# Fitting a helical minibinder to polypeptide deformylase

The target is polypeptide deformylase from the Terrabacteria group: MQRTIVTDTSFLSRPSDPADPADPLDAAIAQDLKETLAAHREECVGMAANMIGEPKRVIAFVDEGLGSAITVMFNPQITAADGEYDACEGCLSLHGERHTPRFRRIEVDYTTRKGRARHATFTDWTAQIIQHEIDHCNGVLI

The starting binder is an 82-residue miniprotein: FSEEELRELRRNMEKVEGIARREFGDDESPEMKKLRRAIERFEDHYEFIEGADEHGREMAYPQMRFLYRQMLRLLERLEAQR

In silico complex, binder last:
């Protein structure tokens, strides 16, 4: 179900808890996150679950490598990064744009919605989106 | 992207902004609020790109294009509601 976007910065500053795709509640959170991003697709390319009120380490993003399908990751963790640059980014939950260092190339460990462990490399725009959403999982207001 | 592409994108954004101000300046709808936000975000990225390194510029430009397309869709909705 499409969810309301959270704007409470006190809530958004809370680090999110690990999530389990085998837990029906966490699976429902992931489905709601995917549907909420799809409903905001014209203005937003990625979301973390805390943006829909669920402090769980689940992210969704538009993955141009998959024909602009929405990819969901459970417990994403960057395991390698290189090619630092300064980026300008915004968020539906926050006013204004913020500057932050990002990496051009990242390696990420994550679990899929079906519970499969994955390790993958992302570059450029997709890498920037994933880094942004992982920051939300860590309670960073970005 | 080329500097000419950036200048053209900025000119196109300014045209949409001008139409929005002239025709919908007093509008308080959700669409107009989103349109004002998209304009503000576009301007922030435009200011950022002047001082950014090469890769930062390369990442900012697609975001500006995304925002411009959002502005176009929002303006179309506003016009359809009149």
């Amino acid at each position: 179900m499409q969810r309301t976007i959270v704007t409470d910065t006190s809530f958004l500053s809370r680090p999110s808890d690990p999530a389990d795709p085998a837990d029906p509640l966490d699976a429902a959170i992931a489905q709601d996150l995917k549907e909420t991003l799809a409903a905001h697709r014209e203005e937003c390319v990625g979301m973390a679950a805390n943006m829909i009120g669920e402090p769980k380490r689940v992210i969704a993003f538009v993955d141009e490598g998959l024909g602009s399908a929405i990819t969901v990751m459970f417990n994403p963790q960057i395991t390698a990064a290189d090619g630092e640059y300064d980026a300008c980014e915004g968020c539906l939950s926050l006013h204004g744009e913020r500057h932050t260092p990002r990496f051009r190339r990242i390696e990420v460990d994550y679990t899929t919605r079906k519970g499969r462990a994955r390790h993958a490399t992302f570059t450029d725009w997709t890498a920037q989106i994933i880094q942004h959403e992982i920051d939300h999982c860590n309670g960073v207001l970005i | 992207f080329s500097e000419e592409e950036l200048r053209e994108l900025r000119r196109n954004m300014e045209k949409v902004e001008g139409i929005a101000r002239r025709e919908f300046g007093d509008d308080e709808s959700p669409e107009m609020k989103k349109l004002r936000r998209a304009i503000e975000r576009f301007e922030d990225h435009y200011e950022f790109i002047e001082g950014a390194d090469e890769h930062g510029r390369e990442m900012a430009y697609p975001q500006m294009r995304f925002l411009y397309r959002q502005m176009l869709r929002l303006l179309e909705r506003l016009e359809a509601q009149r």

The site includes an acidic target loop running from Arg41 to Val45, a strand from Tyr85 to Cys88, the nearby Glu97, His99 and Arg104, and a patch around Asp124 and Trp125. The binder meets it with its second and third helices.

Every structure here is a model, and every effect on binding is computed rather than measured. Each mutant carries substitutions in the binder and is compared with the baseline, the best design up to that point.

## The strand and the acidic loop

Q: Is F48W an upgrade?

A: No, it is a predicted downgrade. The binder's Phe48, on helix 2, rests against target Asp86, Ala87, Cys88 and His99, and tryptophan touches the same residues. Farther off, binder Arg73 loses its hydrogen bond to the backbone of target Glu42. The larger ring may nudge the binder out of position without reaching anything new.

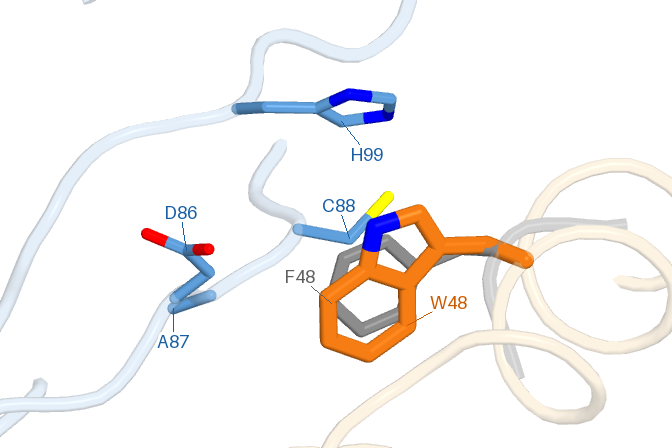
F48W beside target Asp86, Ala87, Cys88 and His99, with the old side chain in gray, the new one in orange and target residues in blue. In every panel, a dashed line is a polar contact in that particular model; the description keeps to bonds found in a majority of the models.

Q: Does the R73N mutant bind more tightly than the baseline?

A: No, it is predicted to bind about as tightly. On helix 3, Arg73 packs against target Glu42, forms a salt bridge with it and hydrogen-bonds to its backbone. The short, neutral asparagine only grazes Glu42, and binder His55 also loses a hydrogen bond to target Arg104. Arg73 seems dispensable, perhaps because binder Arg77 also pairs with Glu42.

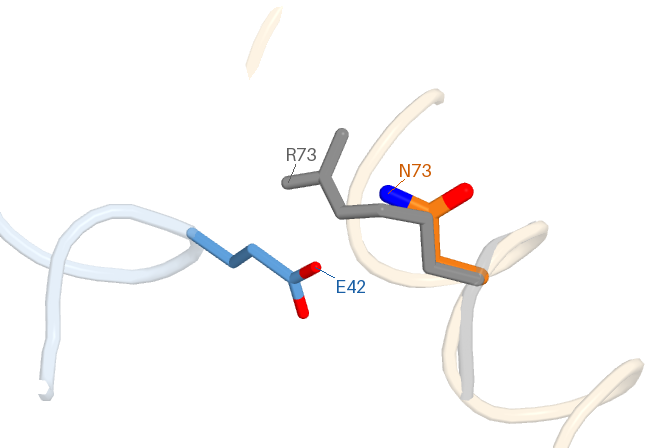
R73N next to target Glu42.

Q: Is binding preserved in the F48R mutant?

A: No, predicted binding is greatly reduced. With arginine replacing the ring that lies on the target strand, the binder has no reliable modelled position. Although target Asp86 is close by, a flexible, charged chain is probably a poor substitute for a flat, nonpolar face.

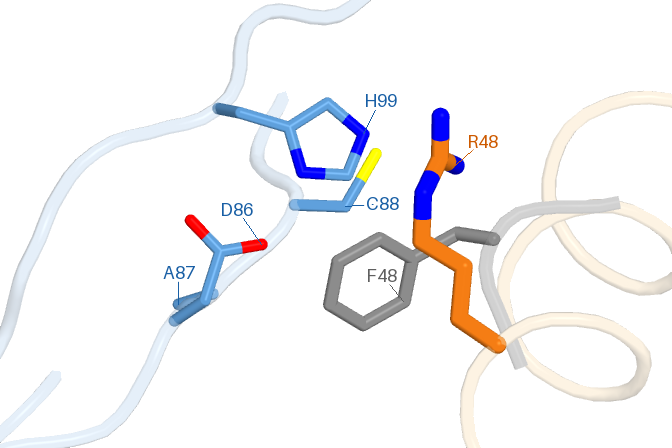
F48R with target Asp86, Ala87, Cys88 and His99.

Q: Is R41H/F66Y expected to enhance or reduce affinity?

A: It is expected to reduce it. In the baseline, binder Arg41 forms a salt bridge with target Glu97, while binder Phe66, on helix 3, lies against target Glu42, Glu43 and Val45. Histidine is shorter than arginine and mostly neutral, and tyrosine adds a hydroxyl that needs a partner. Either could be responsible, and the mutant's placement is too uncertain to say which.

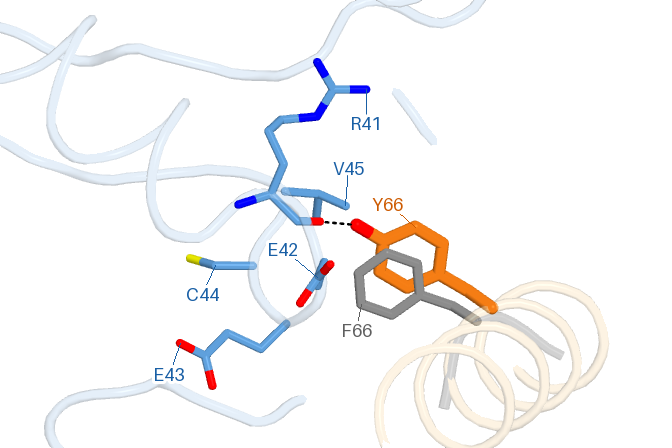
F66Y beside the target loop from Arg41 to Val45.

Q: Does K34Y compromise recognition of the target?

A: Yes, severely, according to the prediction. Binder Lys34, on helix 2, only brushes target Glu43, yet the tyrosine mutant cannot be placed with confidence. Losing a positive charge near an acidic loop may matter, but so faint a contact does not explain so large a drop.

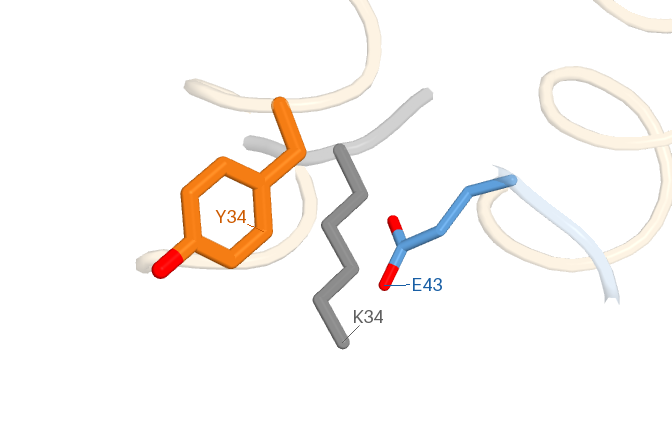
K34Y near target Glu43.

Q: Is E40N/F48R an upgrade?

A: No, it is a large predicted downgrade, with no dependable binding arrangement. Binder Glu40 has no lasting contact with the target, whereas Phe48 covers the strand. F48R alone does similar damage, so it is the likely cause, and E40N does not rescue it.

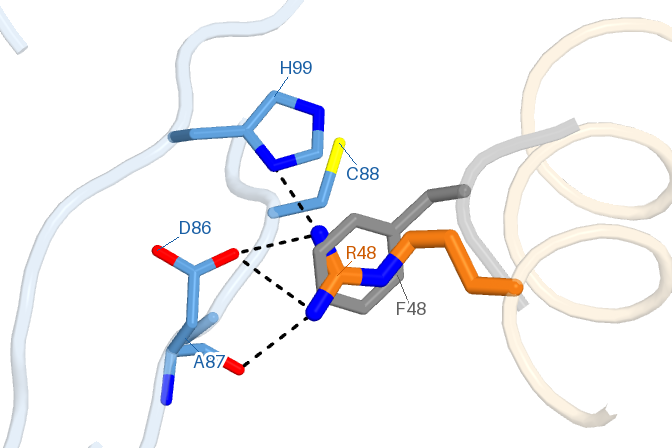
F48R among target Asp86, Ala87, Cys88 and His99.

Q: Does the F66L/R73Y mutant bind more tightly than the baseline?

A: No, it is predicted to bind less tightly. Where Phe66 lies firmly on the target loop, leucine just skims Arg41, Glu42 and Val45. Tyrosine at binder position 73 gives up the arginine's hold on target Glu42, and binder Arg77 loses its salt bridge there too. Since R73N is tolerated, the smaller side chain at 66 is a plausible cause, though the two substitutions are not separated.

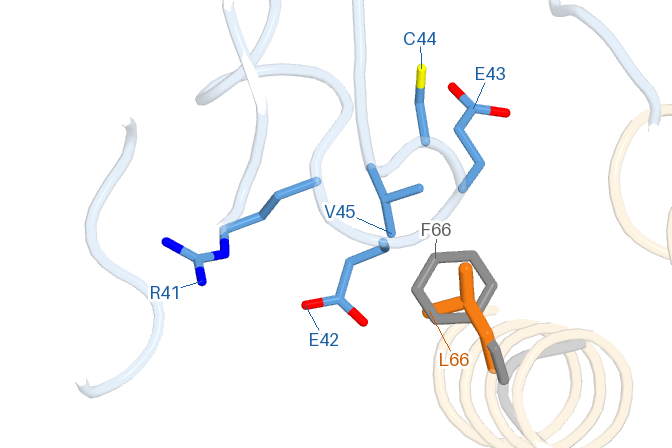
F66L against the target loop from Arg41 to Val45.

## Polar side chains on helix 3 and their neighbors

Q: Is binding preserved in the Q63L mutant?

A: No, it falls sharply in the prediction. Binder Gln63 hydrogen-bonds to the backbone of target Cys88 and packs against target Trp125. Leucine is similar in size but cannot make that bond, and the mutant finds no convincing position. Covering a polar backbone group without offering it a partner is probably costly.

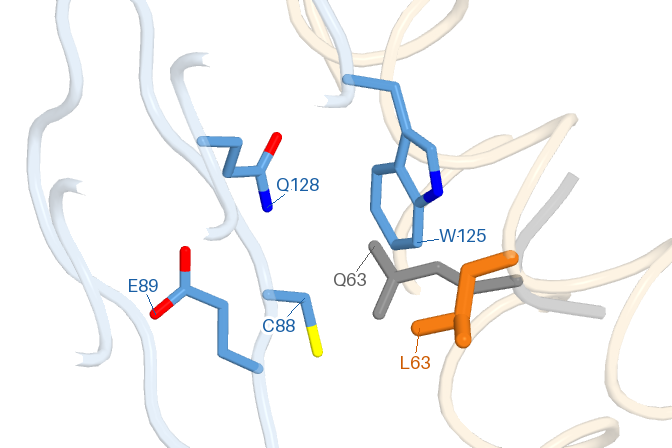
Q63L with target Cys88, Glu89, Trp125 and Gln128.

Q: Is A38L/Q70N expected to enhance or reduce affinity?

A: It is expected to enhance it, and both substitutions enter the baseline. On helix 2, Ala38 makes no consistent contact, but leucine reaches target Glu43. On helix 3, Gln70 packs against Glu43, while the shorter asparagine settles against target Glu42.

The charge pairs rearrange as well. Binder Lys34 now forms a salt bridge with Glu42 and packs on Glu43, binder Arg37 pairs with Glu43, and binder Arg73 lets go of Glu42. Helix 2 appears to grip the acidic loop better, although neither substitution can be credited alone.

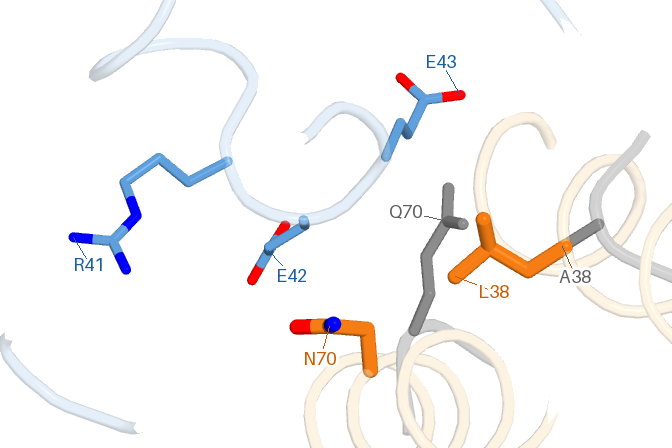
A38L and Q70N around target Arg41, Glu42 and Glu43.

## The rings at binder positions 45, 48 and 66

Q: Does F48H compromise recognition of the target?

A: Yes, predicted recognition suffers. Histidine keeps the contacts with target Cys88 and His99 but loses Asp86 and Ala87. Binder His45 also loses its hydrogen bond to the Cys88 backbone, and binder Arg41 stops packing on target Glu97. The smaller, more polar ring seems to cover too little of the strand.

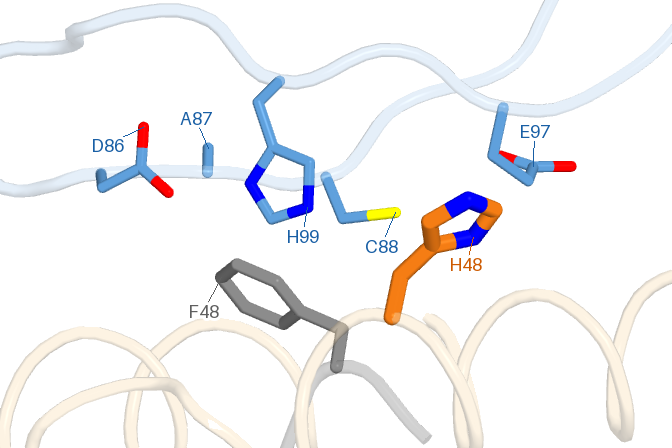
F48H with target Asp86, Ala87, Cys88, Glu97 and His99.

Q: Is F66N an upgrade?

A: No, the model makes it a downgrade. Asparagine keeps none of the phenylalanine's packing on target Glu42, Glu43 and Val45. Binder Asn70 gains a hydrogen bond to the Glu42 backbone, but that apparently cannot replace the lost surface.

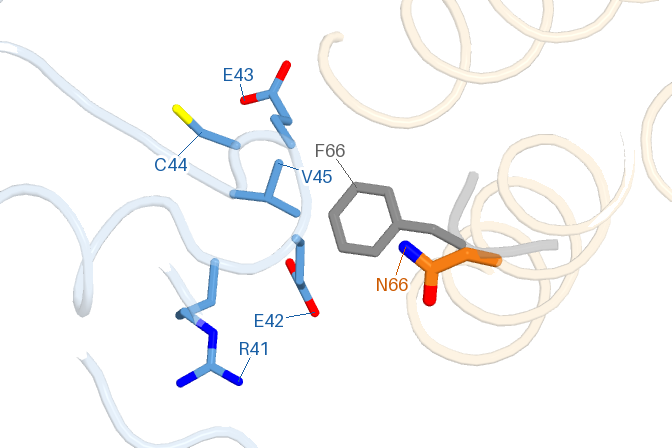
F66N beside the target loop from Arg41 to Val45.

Q: Does the H45F mutant bind more tightly than the baseline?

A: No, predicted binding is about the same, so His45 stays. This helix 2 histidine hydrogen-bonds to the backbone of target Cys88 and packs on Cys88 and Glu97. Phenylalanine retains only the Cys88 packing. Either the lost contacts contribute little or the more hydrophobic ring offsets them.

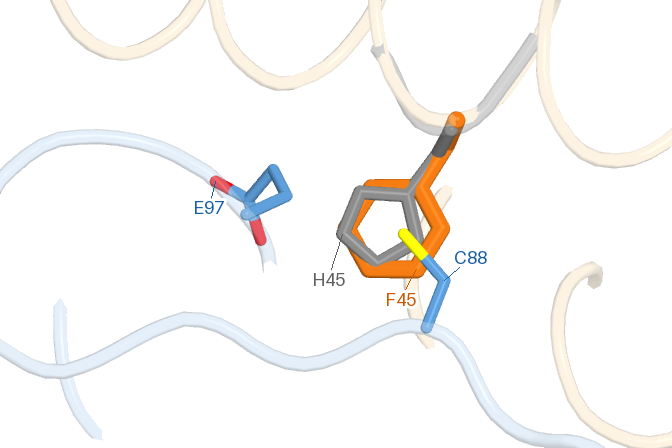
H45F near target Cys88 and Glu97.

Q: Is binding preserved in the F66W mutant?

A: It is preserved and improved in the prediction, and Trp66 joins the baseline. Tryptophan keeps the contacts with target Glu42, Glu43 and Val45 and extends to Cys44 and Trp125, although binder Arg41 stops packing on target Glu97. Given the poorer result with asparagine, this spot seems to reward a broad ring. Even an acidic loop offers backbone and side-chain carbons to lie against.

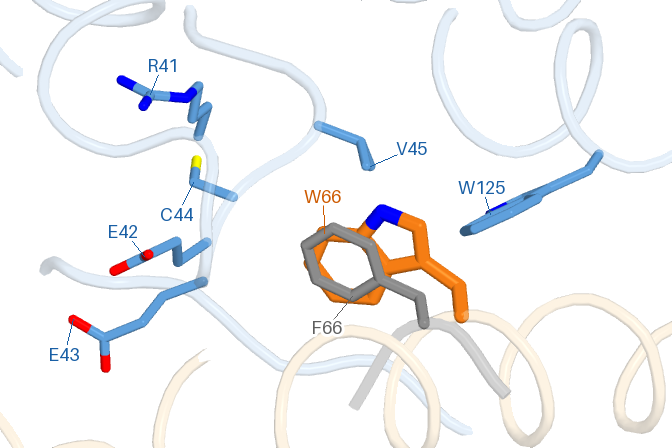
F66W with target Trp125 and the loop from Arg41 to Val45.

Q: Is F48K/W66K expected to enhance or reduce affinity?

A: It is expected to reduce it greatly. The binder loses both its ring on the target strand and its ring on the acidic loop, and no trustworthy complex emerges. Lysines might look suited to the nearby carboxylates, but they probably cannot replace that packing. Their separate effects are unknown.

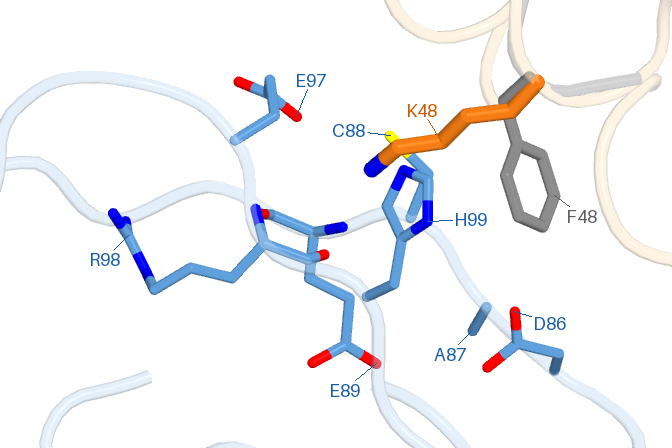
F48K, laid onto the baseline's pose, with target Asp86 to Glu89 and Glu97 to His99.

Q: Does F48L compromise recognition of the target?

A: Yes, the predicted loss is large. Leucine still touches target Cys88 and His99 but no longer reaches Asp86 or Ala87. Histidine loses the same neighbors at a smaller cost, and tryptophan also fares less badly. This suggests that a flat ring matters more here than hydrophobicity alone.

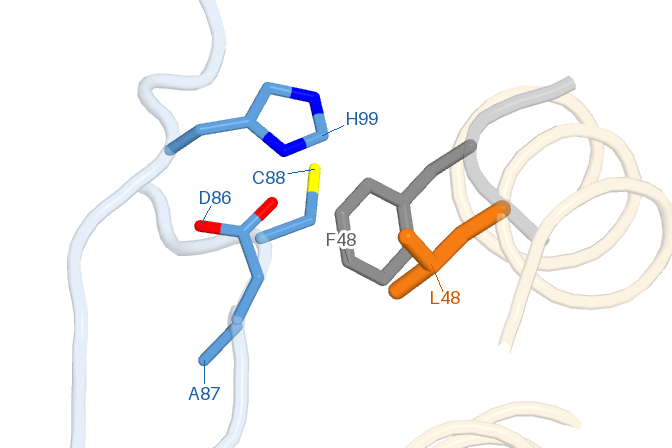
F48L beside target Asp86, Ala87, Cys88 and His99.

## Around target Trp125 and Glu97

Q: Is R41Q/M59I an upgrade?

A: No, it is a computed downgrade. In this baseline, binder Arg41 forms a salt bridge with target Glu97 and hydrogen-bonds to the backbone of target Glu43, whereas glutamine merely packs on Glu97. On helix 3, isoleucine touches the same target residues as Met59: Tyr85, Asp124 and Trp125. The lost arginine bonds are the more visible explanation, but a poorer fit by the branched isoleucine remains possible.

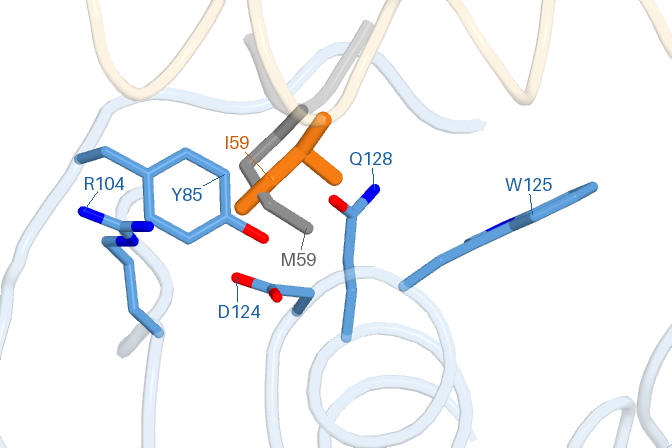
M59I with target Tyr85, Arg104, Asp124, Trp125 and Gln128.

Q: Does the P62I mutant bind more tightly than the baseline?

A: Yes, it is predicted to bind more tightly and becomes the baseline. Binder Pro62 hardly reaches target Trp125, while isoleucine packs against it. Replacing a proline may also steady helix 3.

Elsewhere, binder Asp53 now packs on target Tyr85 and hydrogen-bonds to the backbone of target Asp86, and binder Arg41 packs on target Glu97 again. These gains seem to outweigh the loss of binder Glu58's salt bridge with target Arg104 and of binder Trp66's contact with Trp125.

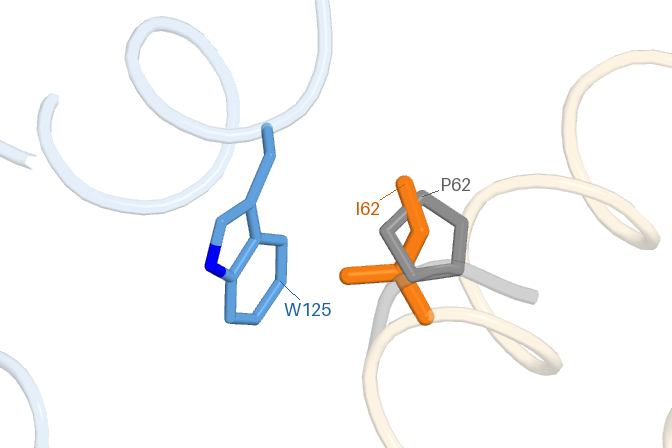
P62I next to target Trp125.

Q: Is binding preserved in the I62L mutant?

A: Yes, it is essentially preserved in the model, and Ile62 stays. Leucine packs on target Trp125 as isoleucine does, so the position appears to accept a medium-sized hydrophobic side chain with either branching pattern.

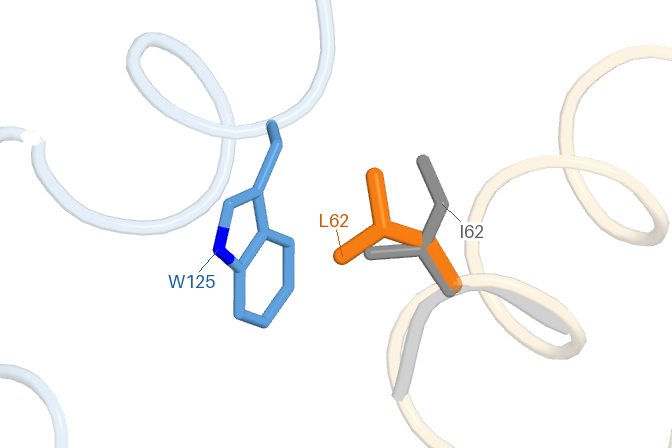
I62L next to target Trp125.

Q: Is D44Y expected to enhance or reduce affinity?

A: It is expected to do neither, and the baseline keeps Asp44. This helix 2 aspartate sits against target Glu97, which is also negative. Tyrosine removes that pairing of like charges and packs on target Gly96 and Glu97. Meanwhile, binder His45 trades its hydrogen bond to the target Cys88 backbone for one to Glu97. The changes may cancel, or the repulsion may be mild to begin with.

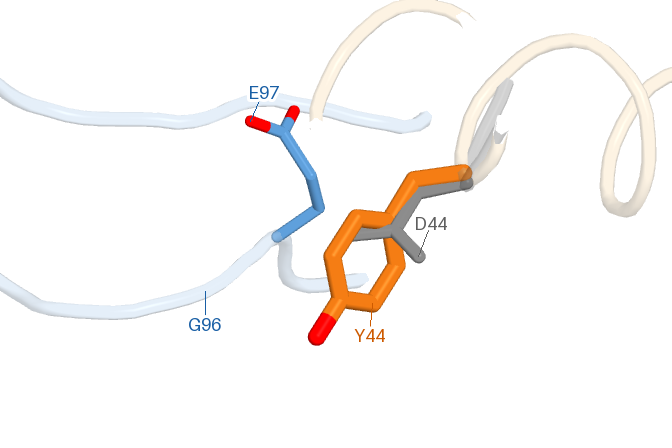
D44Y beside target Gly96 and Glu97.

## What this target wants

The best design carries A38L/P62I/F66W/Q70N. It has a confidently modelled interface and is predicted to bind far better than the starting design.

Its sequence is: FSEEELRELRRNMEKVEGIARREFGDDESPEMKKLRRLIERFEDHYEFIEGADEHGREMAYIQMRWLYRNMLRLLERLEAQR

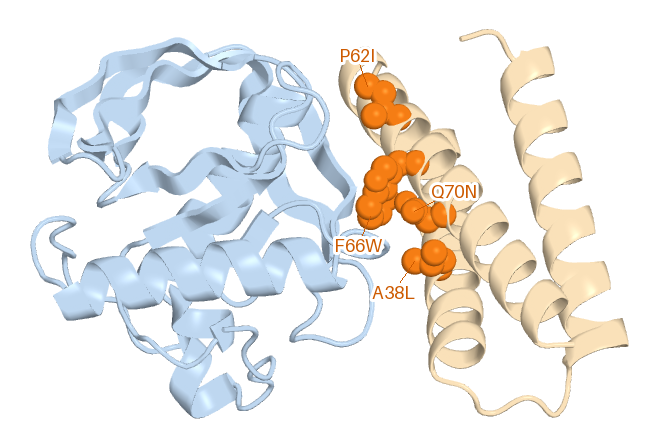
The final complex, with the target in pale blue, the binder in pale orange and the side chains that differ from the start as orange spheres.

The predictions favor two aromatic anchors on the binder: phenylalanine at 48 on the target strand, and tryptophan at 66 across the acidic loop. Between them, they favor Gln63 for its hydrogen bond to the target Cys88 backbone, and isoleucine or leucine at 62 against target Trp125.

At the acidic loop, they favor Leu38 and Asn70 as a pair, with binder Lys34 and Arg37 meeting target Glu42 and Glu43. Binder Arg41, which pairs with target Glu97, and Met59 look worth keeping, though neither is tested alone. Binder positions 44, 45 and 73 each tolerate a very different side chain.

The predictions argue against replacing Phe48, especially with a charged or aliphatic residue, and against shrinking the side chain at 66, putting leucine at 63 or putting tyrosine at 34. Acidic as the site is, positive charge appears useful alongside the aromatic anchors but makes a poor replacement for them.